A nanobody against a bacterial DUF1805 protein, edit by edit

The target was a bacterial protein containing a DUF1805 domain, and the sequence used may represent just one domain of it.

Target sequence: MSVDLSAFQQVRIELKRPLLMLVGSQGMLACGYLNPATFEKTGEAIAIVSGVSSFEDMRGTVISAVSPAAVALGVTPGMTGEEALQRFV

The binder was a nanobody, a single antibody domain with three variable loops (CDR1, CDR2 and CDR3) on a conserved framework.

Starting nanobody: QVQLVETGGGLVQPGGSLRLSCTASGFTFSIYYMTWYRQAPGKQRELVAVILVKDGRTNYTDSVRGRFTISRDNTKNMVYLQMNSLKPEDTAVYYCNVNADDSWGQGTQVTVSS

In silico complex, binder last:
């Protein structure tokens, strides 16, 4: 079952590869331009998917890293972006 | 300052086994998970395996599932990677990490070649 992306703040900035973020009420799924260590300092939940070109790519891509706050929400490396979105909405 | 030391790499034939070790020290934060990543020449660093500190749950990238096993020593902040049935495609520098921290060790080279 796919999460409704309209529930997220959708950020796309056109760079050589698009900068992508899906910001939910509980946390954020973001592309590899962002560093989860920054969000460790703020206490925010973030999960990183790399090599993505669209929000749909993010759903199917394996999470490579997360902040500690994301772990508290049950989001870990090795899960899919879709699984993280279900917890960040 | 966080220090990560990876050991156990080497040259092995296809089908062989290696056991990697990682010691983490110098951190002032609680560890929630530990990971192994690998980076082959000319490629981006990729996730290999993760272990959660709280309950010991593990996950793996599909290419190593069933062949690699991540484990940790719950008393010493050490993490291990048992690598069985090694393939040439596993050739890379292997790195451990804690909480996706910005600190990285030098890694340990694994070379699988006949």
């Amino acid at each position: 079952m796919s999460v409704d992306l309209s529930a997220f703040q959708q950020v796309r900035i056109e760079l050589k590869r698009p900068l992508l973020m899906l910001v939910g009420s509980q946390g954020m799924l973001a592309c590899g331009y962002l560093n989860p260590a920054t969000f460790e300092k703020t206490g925010e939940a973030i999960a990183i998917v790399s090599g993505v070109s669209s929000f749909e790519d993010m759903r199917g891509t394996v999470i490579s890293a997360v902040s500690p706050a994301a772990v508290a929400l049950g989001v870990t490396p090795g899960m899919t972006g879709e699984e993280a979105l279900q917890r960040f909405v | 300052q966080v220090q990560l030391v990876e050991t156990g790499g080497g040259l092995v034939q296809p089908g062989g086994s290696l056991r990697l070790s990682c010691t983490a020290s110098g951190f002032t934060f609680s560890i929630y998970y530990m990971t192994w990543y690998r980076q082959a020449p000319g490629k981006q660093r990729e996730l290999v395996a993760v272990i959660l500190v709280k309950d010991g749950r593990t996950n793996y990238t599909d290419s190593v599932r069933g062949r690699f096993t991540i484990s940790r020593d719950n008393t010493k902040n050490m993490v291990y990677l048992q690598m069985n049935s090694l393939k040439p495609e596993d050739t890379a520098v292997y790195y451990c990490n804690v909480n996706a921290d910005d600190s990285w060790g030098q890694g340990t080279q694994v070379t699988v070649s006949s």

Residues are numbered sequentially along each chain, not by an antibody convention. The site on the target included helical residues (P36, A37, E40, P68, V71), a short stretch of strand (S64 to V66) and loop residues, notably N35 and T76 to M79. It offered small nonpolar surfaces, exposed backbone groups and the negative charge of E40.

All structures were predicted, and each effect came from comparing computed interfaces, with nothing measured. Every design was made by editing the nanobody and was judged against its parent, the best design up to that point.

1. The first design combined Y32F, N59L and A100P, one edit in each loop. In the parent, Y32 lay against the target's P68, N59 touched its G78 and hydrogen-bonded to that residue's backbone, and A100 grazed its P36, A37, A65 and V66. The combination was expected to weaken binding and was dropped. The nanobody could not be placed reliably on the target. Leucine cannot form asparagine's side-chain hydrogen bond, and proline restricts a loop's shape, but no single edit could be blamed.

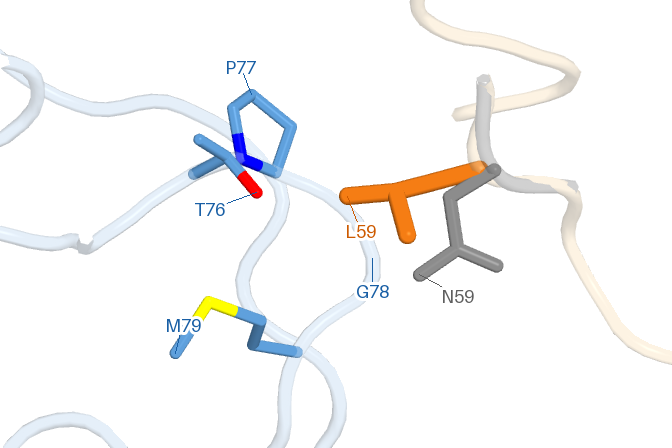
N59L overlaid on the parent's pose near the target's T76 to M79, with the old side chain in gray, the new one in orange and target residues in blue. Only one of the repeated predictions is pictured each time, with dashes for its possible hydrogen bonds; the description keeps to bonds found in a majority of the models.

2. Y33H changed a CDR1 tyrosine that hydrogen-bonded to the backbone of the target's V66 and packed against its V66, V71 and P77. With this edit, the prediction was looser binding, and the parent stayed. No dependable pose emerged. Histidine is a smaller ring that can still form hydrogen bonds, so the parent's contacts did not readily explain the loss.

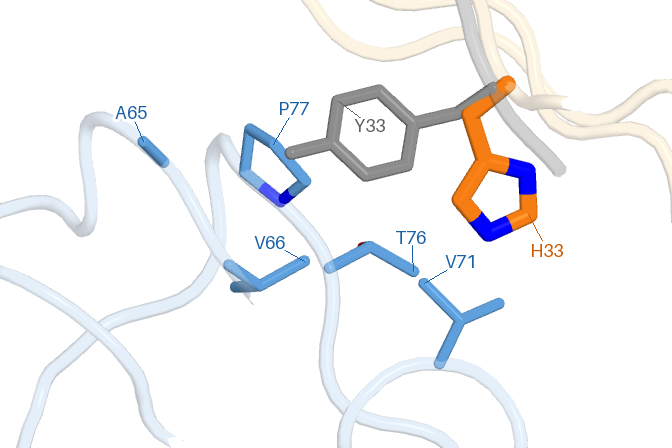
Y33H overlaid on the parent's pose, with the target's V66, V71 and P77.

3. Y32S replaced the CDR1 tyrosine resting on the target's P68. Swapped into the parent, it greatly boosted predicted binding, and this design became the new parent. Serine still touched P68, so that contact did not require an aromatic ring. Perhaps the smaller side chain let CDR1 settle more comfortably against the helix, although the contacts alone did not account for so large a gain.

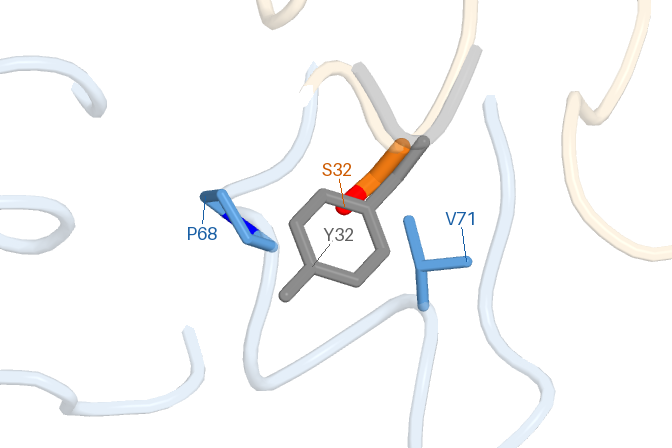
Y32S beside the target's P68 and V71.

4. N59V altered the CDR2 asparagine that touched the target's G78 and hydrogen-bonded to its backbone. It left the nanobody's predicted hold far looser than the parent's and was discarded. The binding position became uncertain. Valine is short, branched and nonpolar, and may have offered the exposed backbone of this target loop nothing to replace the lost bond.

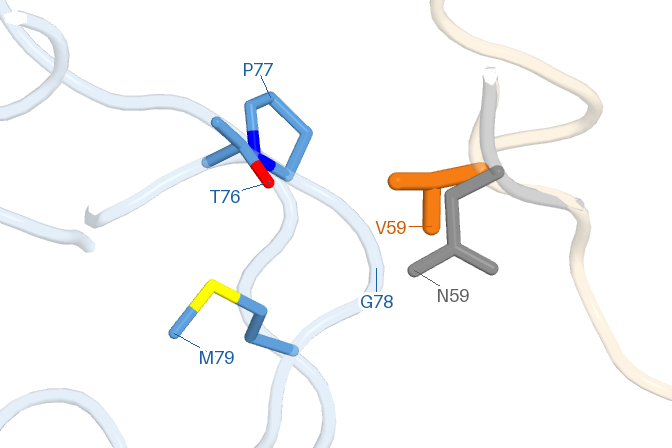
N59V overlaid on the parent's pose, next to the target's T76 to M79.

5. L52F, N99Y and D102N came together. In CDR2, L52 packed against the target's T76. In CDR3, N99 only brushed the target's E40, V66 and P68, while D102 hydrogen-bonded to its N35. The set was expected to weaken binding greatly, so the parent was kept. No trustworthy complex resulted. The added aromatic rings could have crowded the interface, or losing the charge at 102 could have mattered, but these effects were not separable.

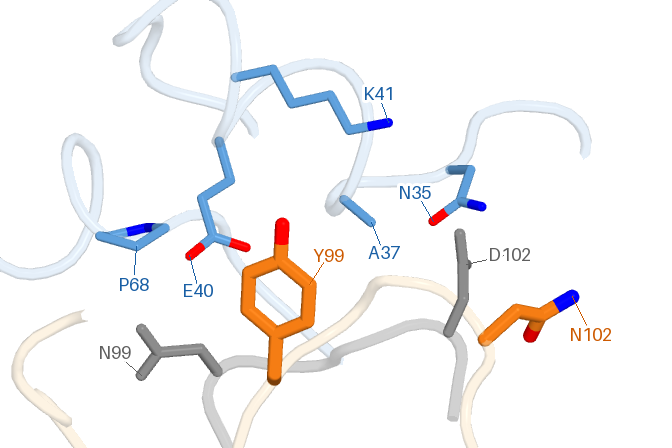
N99Y and D102N overlaid on the parent's pose, near the target's N35, A37, E40 and P68.

6. This design carried Y33R, T35A and N59S. Y33 made its hydrogen bond to the target's V66 backbone amid V66, V71 and P77. Nearby in CDR1, T35 skimmed the target's P77, and in CDR2, N59 bonded to its G78 backbone. What the prediction showed was much looser binding, and none of the edits was retained. The pose was unresolved. Arginine may have suited the nonpolar patch poorly, and serine may have been too short to reach G78, but neither was tested alone.

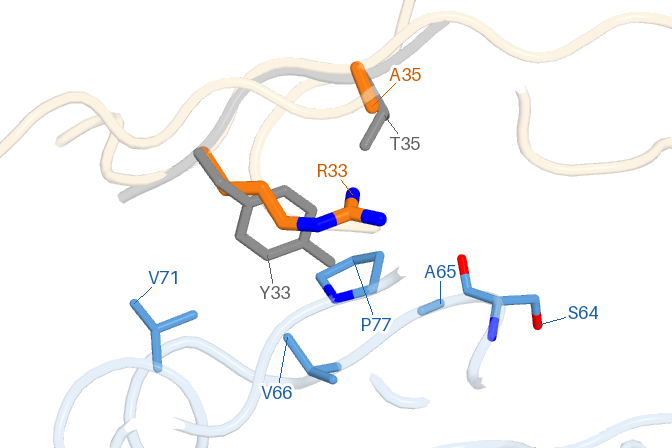
Y33R and T35A overlaid on the parent's pose, with the target's S64 to V66, V71 and P77.

7. S32R changed the serine touching the target's P68. Introduced into the parent, it severely impaired modelled binding, and serine stayed. The nanobody had no convincing placement. Since both tyrosine and arginine fared much worse than serine, the likeliest reading was that this position had little room for a large side chain.

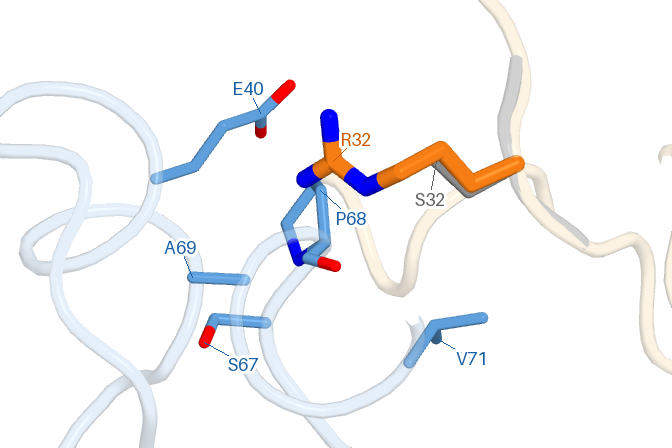
S32R overlaid on the parent's pose, near the target's E40, P68 and V71.

8. T35P edited the CDR1 threonine that made only glancing contact with the target's P77. It left the computed hold much looser and was rejected. The nanobody adopted a different pose, in which its P35 had no consistent contact with the target. Proline lacks a backbone NH and fits poorly within many strands, so it may have disturbed the structure supporting CDR1.

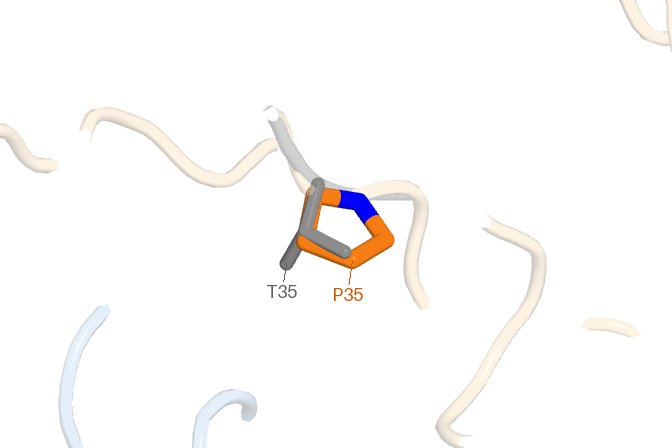
T35P, with the earlier binder overlaid on the new pose and no target residue near enough to draw.

9. Y33H was tried again, now in a parent carrying S32. The tyrosine still bonded to the target's V66 backbone and packed against its V66, V71 and P77. The edit was expected to improve binding, and the design became the parent. Histidine kept the hydrogen bond and the packing on V66 and V71 but gave up P77. Elsewhere, the nanobody's L52 reached the target's V71, its D102 met A37, and its N59 moved its hydrogen bond from the backbone of G78 to that of P77. The smaller ring probably allowed a subtle reseating. This design differed from design 2 only at position 32, so histidine's value evidently depended on its neighbour.

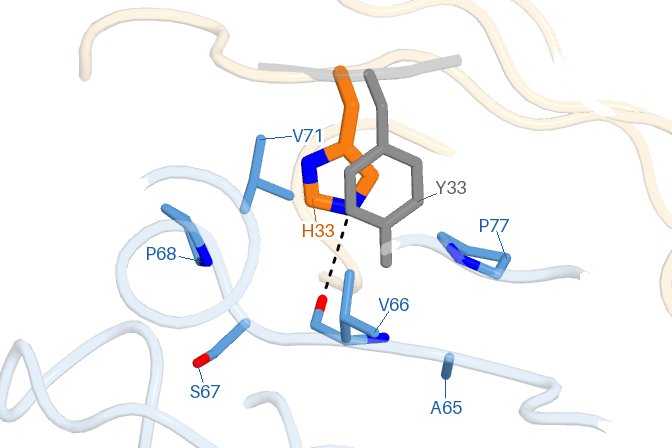
Y33H among the target's V66, P68, V71 and P77.

10. N59K replaced the asparagine that now bonded to the target's P77 backbone while touching its G78. With lysine there, predicted binding was far looser, and the parent stood. The pose was too uncertain to interpret. Lysine may have been unable to make up for the lost bond in these surroundings.

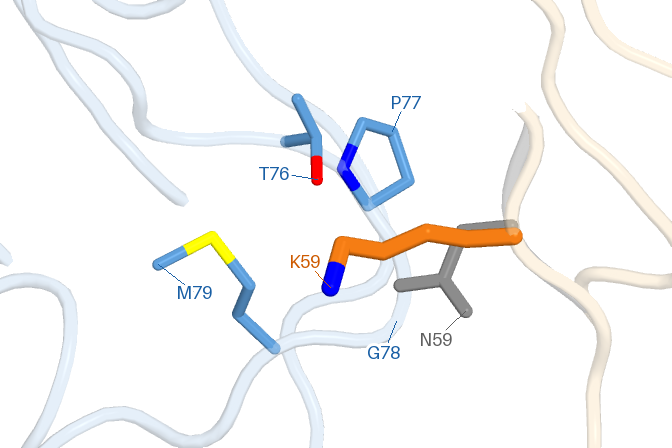
N59K beside the target's T76 to M79.

11. R57I changed a CDR2 arginine that lightly brushed the target's T76. Placed in the parent, it sharply impaired predicted binding and was set aside. No reliable pose was found. So faint a contact did not explain the loss, though arginine may have helped through its charge or by supporting the loop.

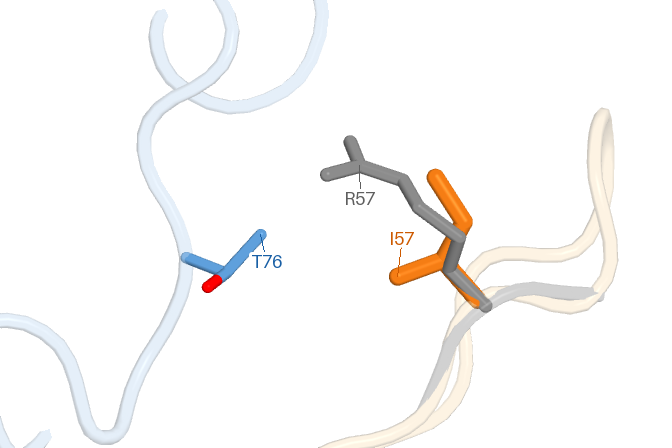
R57I overlaid on the parent's pose, near the target's T76.

12. F29L altered a CDR1 phenylalanine at the fringe of the interface, just grazing the target's E40. It left the expected hold far looser, and the parent was unchanged. The nanobody's position was again ill defined. Phenylalanine here often packs into the nanobody's own core, so leucine might have shifted CDR1, but the contacts gave no clear answer.

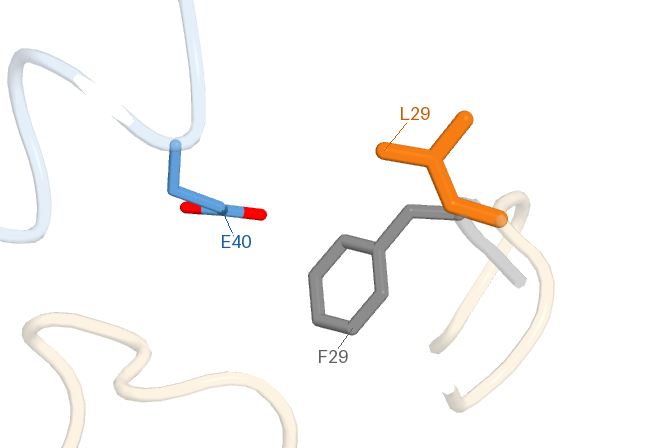
F29L overlaid on the parent's pose, near the target's E40.

13. H33M, N59V and D101L were combined. H33 bonded to the target's V66 backbone and packed on its V66 and V71, N59 bonded to its P77 backbone and touched G78, and D101 in CDR3 sat near the like charge of its E40. The design was expected to bind much more weakly and was dropped. It had no credible pose. Any relief of charge repulsion may have been outweighed by losing the polar side chains that bonded to the target's backbone. N59V had already fared badly alone in an earlier parent.

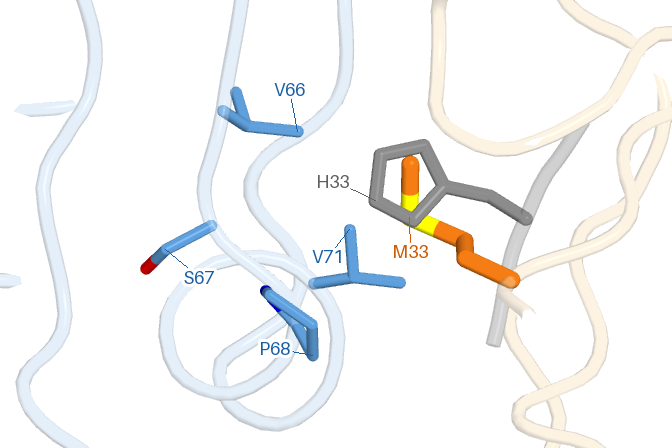
H33M with the target's V66, S67, P68 and V71.

14. N59H exchanged the asparagine at the target's P77 and G78 for histidine. The prediction was much looser binding, so asparagine remained. The complex could not be modelled with confidence. Histidine can form hydrogen bonds, which suggested that polarity was not enough and that the side chain's shape and reach also counted.

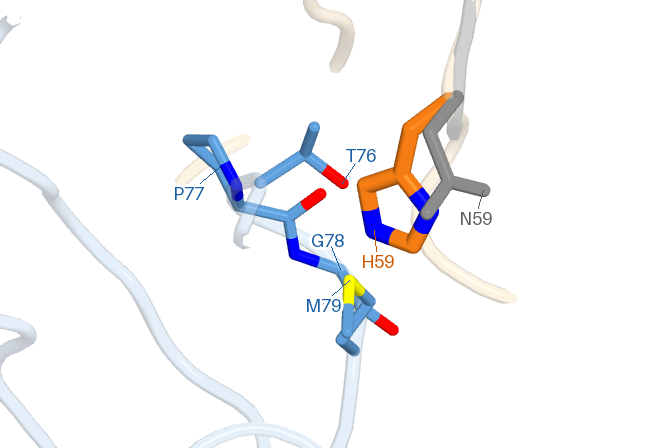
N59H overlaid on the parent's pose, beside the target's T76 to M79.

15. This design joined F29L, L52V and N59K. F29 grazed the target's E40, L52 packed on its V71 and T76, and N59 bonded to its P77 backbone and touched G78. Together the edits boosted predicted binding, and all were carried into a new parent. L29 now packed against E40, V52 kept V71 but released T76, and K59 lay along G78 and M79 without the backbone bond. In CDR3, N99 gained a hydrogen bond to the target's E40, and D101 packed against that same residue. F29L and N59K had each been strongly unfavorable alone. The smaller valine may have let the loops shift to accommodate them, but L52V was never tested by itself, so the credit belonged to the combination.

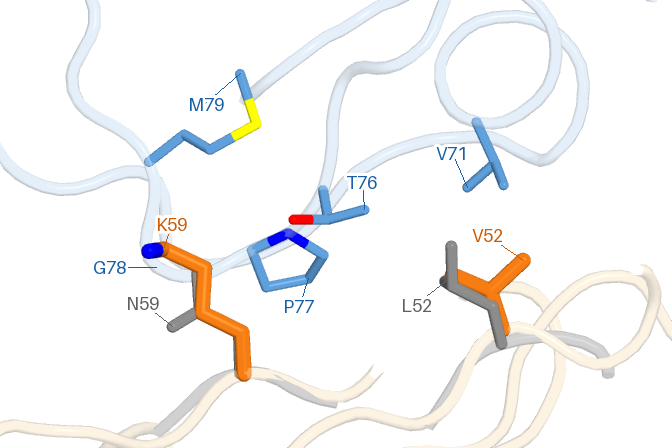
N59K and L52V with the target's V71 and T76 to M79.

16. S32A, N99E and A100L were made together. S32 touched the target's P68, N99 hydrogen-bonded to its E40 and packed on E40 and P68, and A100 rested on its P36. The edits left the predicted hold far looser and were discarded. No well-defined pose remained. Glutamate at 99 would put another negative charge beside the target's E40, a plausible cause, though a bulkier residue at 100 or the lost hydroxyl at 32 could also have contributed.

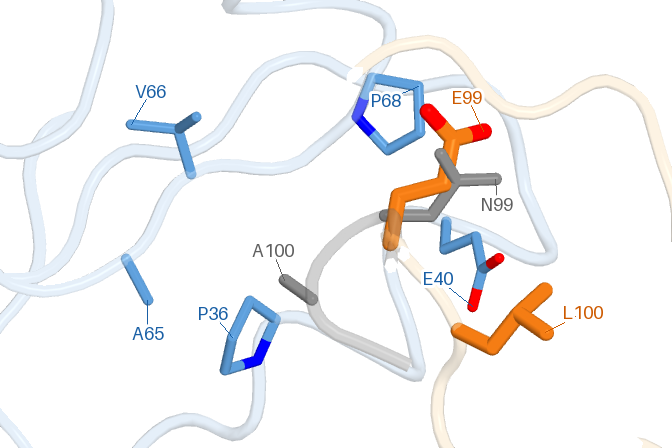
N99E and A100L overlaid on the parent's pose, near the target's P36, E40, V66 and P68.

The best design overall was design 15, carrying F29L, Y32S, Y33H, L52V and N59K. Its interface was modelled with confidence, and its predicted binding was far better than that of the starting nanobody.

Final nanobody: QVQLVETGGGLVQPGGSLRLSCTASGFTLSISHMTWYRQAPGKQRELVAVIVVKDGRTKYTDSVRGRFTISRDNTKNMVYLQMNSLKPEDTAVYYCNVNADDSWGQGTQVTVSS

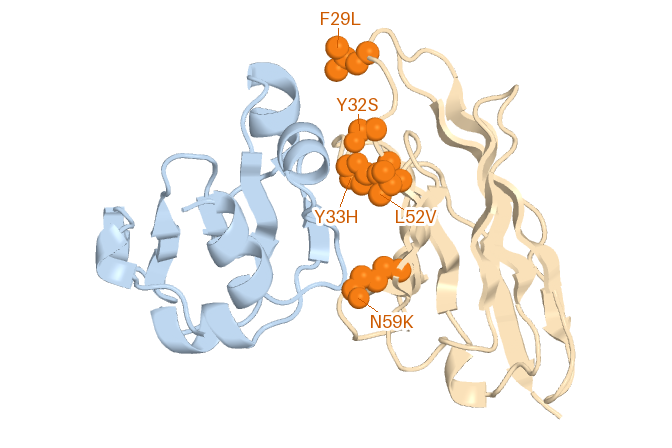
The whole final complex, with the target in pale blue, the nanobody in pale orange and the side chains that differ from the start as orange spheres.

For this target, the predictions favored a small serine at nanobody position 32 against the target's P68, paired with histidine at 33 to hydrogen-bond to the V66 backbone and pack on V66, P68 and V71. The nanobody's framework also took part, with Y37 bonding to the target's S64 backbone and L47 joining V50 of CDR2 on the target's P77. At 59, the predictions favored asparagine for a backbone bond, or lysine lying along the target's G78 and M79 when accompanied by leucine at 29 and valine at 52. In CDR3, the best design kept a neutral hydrogen-bonding N99 at the target's E40, a small A100 on its P36 and D102 against its A37, while tolerating D101 near E40.

The predictions disfavored large side chains at nanobody position 32, proline at 35, isoleucine in place of R57, and valine or histidine at 59. Less certainly, because these edits came in groups, they argued against arginine or methionine at 33 and against added bulk or negative charge at 99 and 100. Above all, they favored judging neighbouring edits together, since the same side chain could hurt in one setting and belong to the best design in another.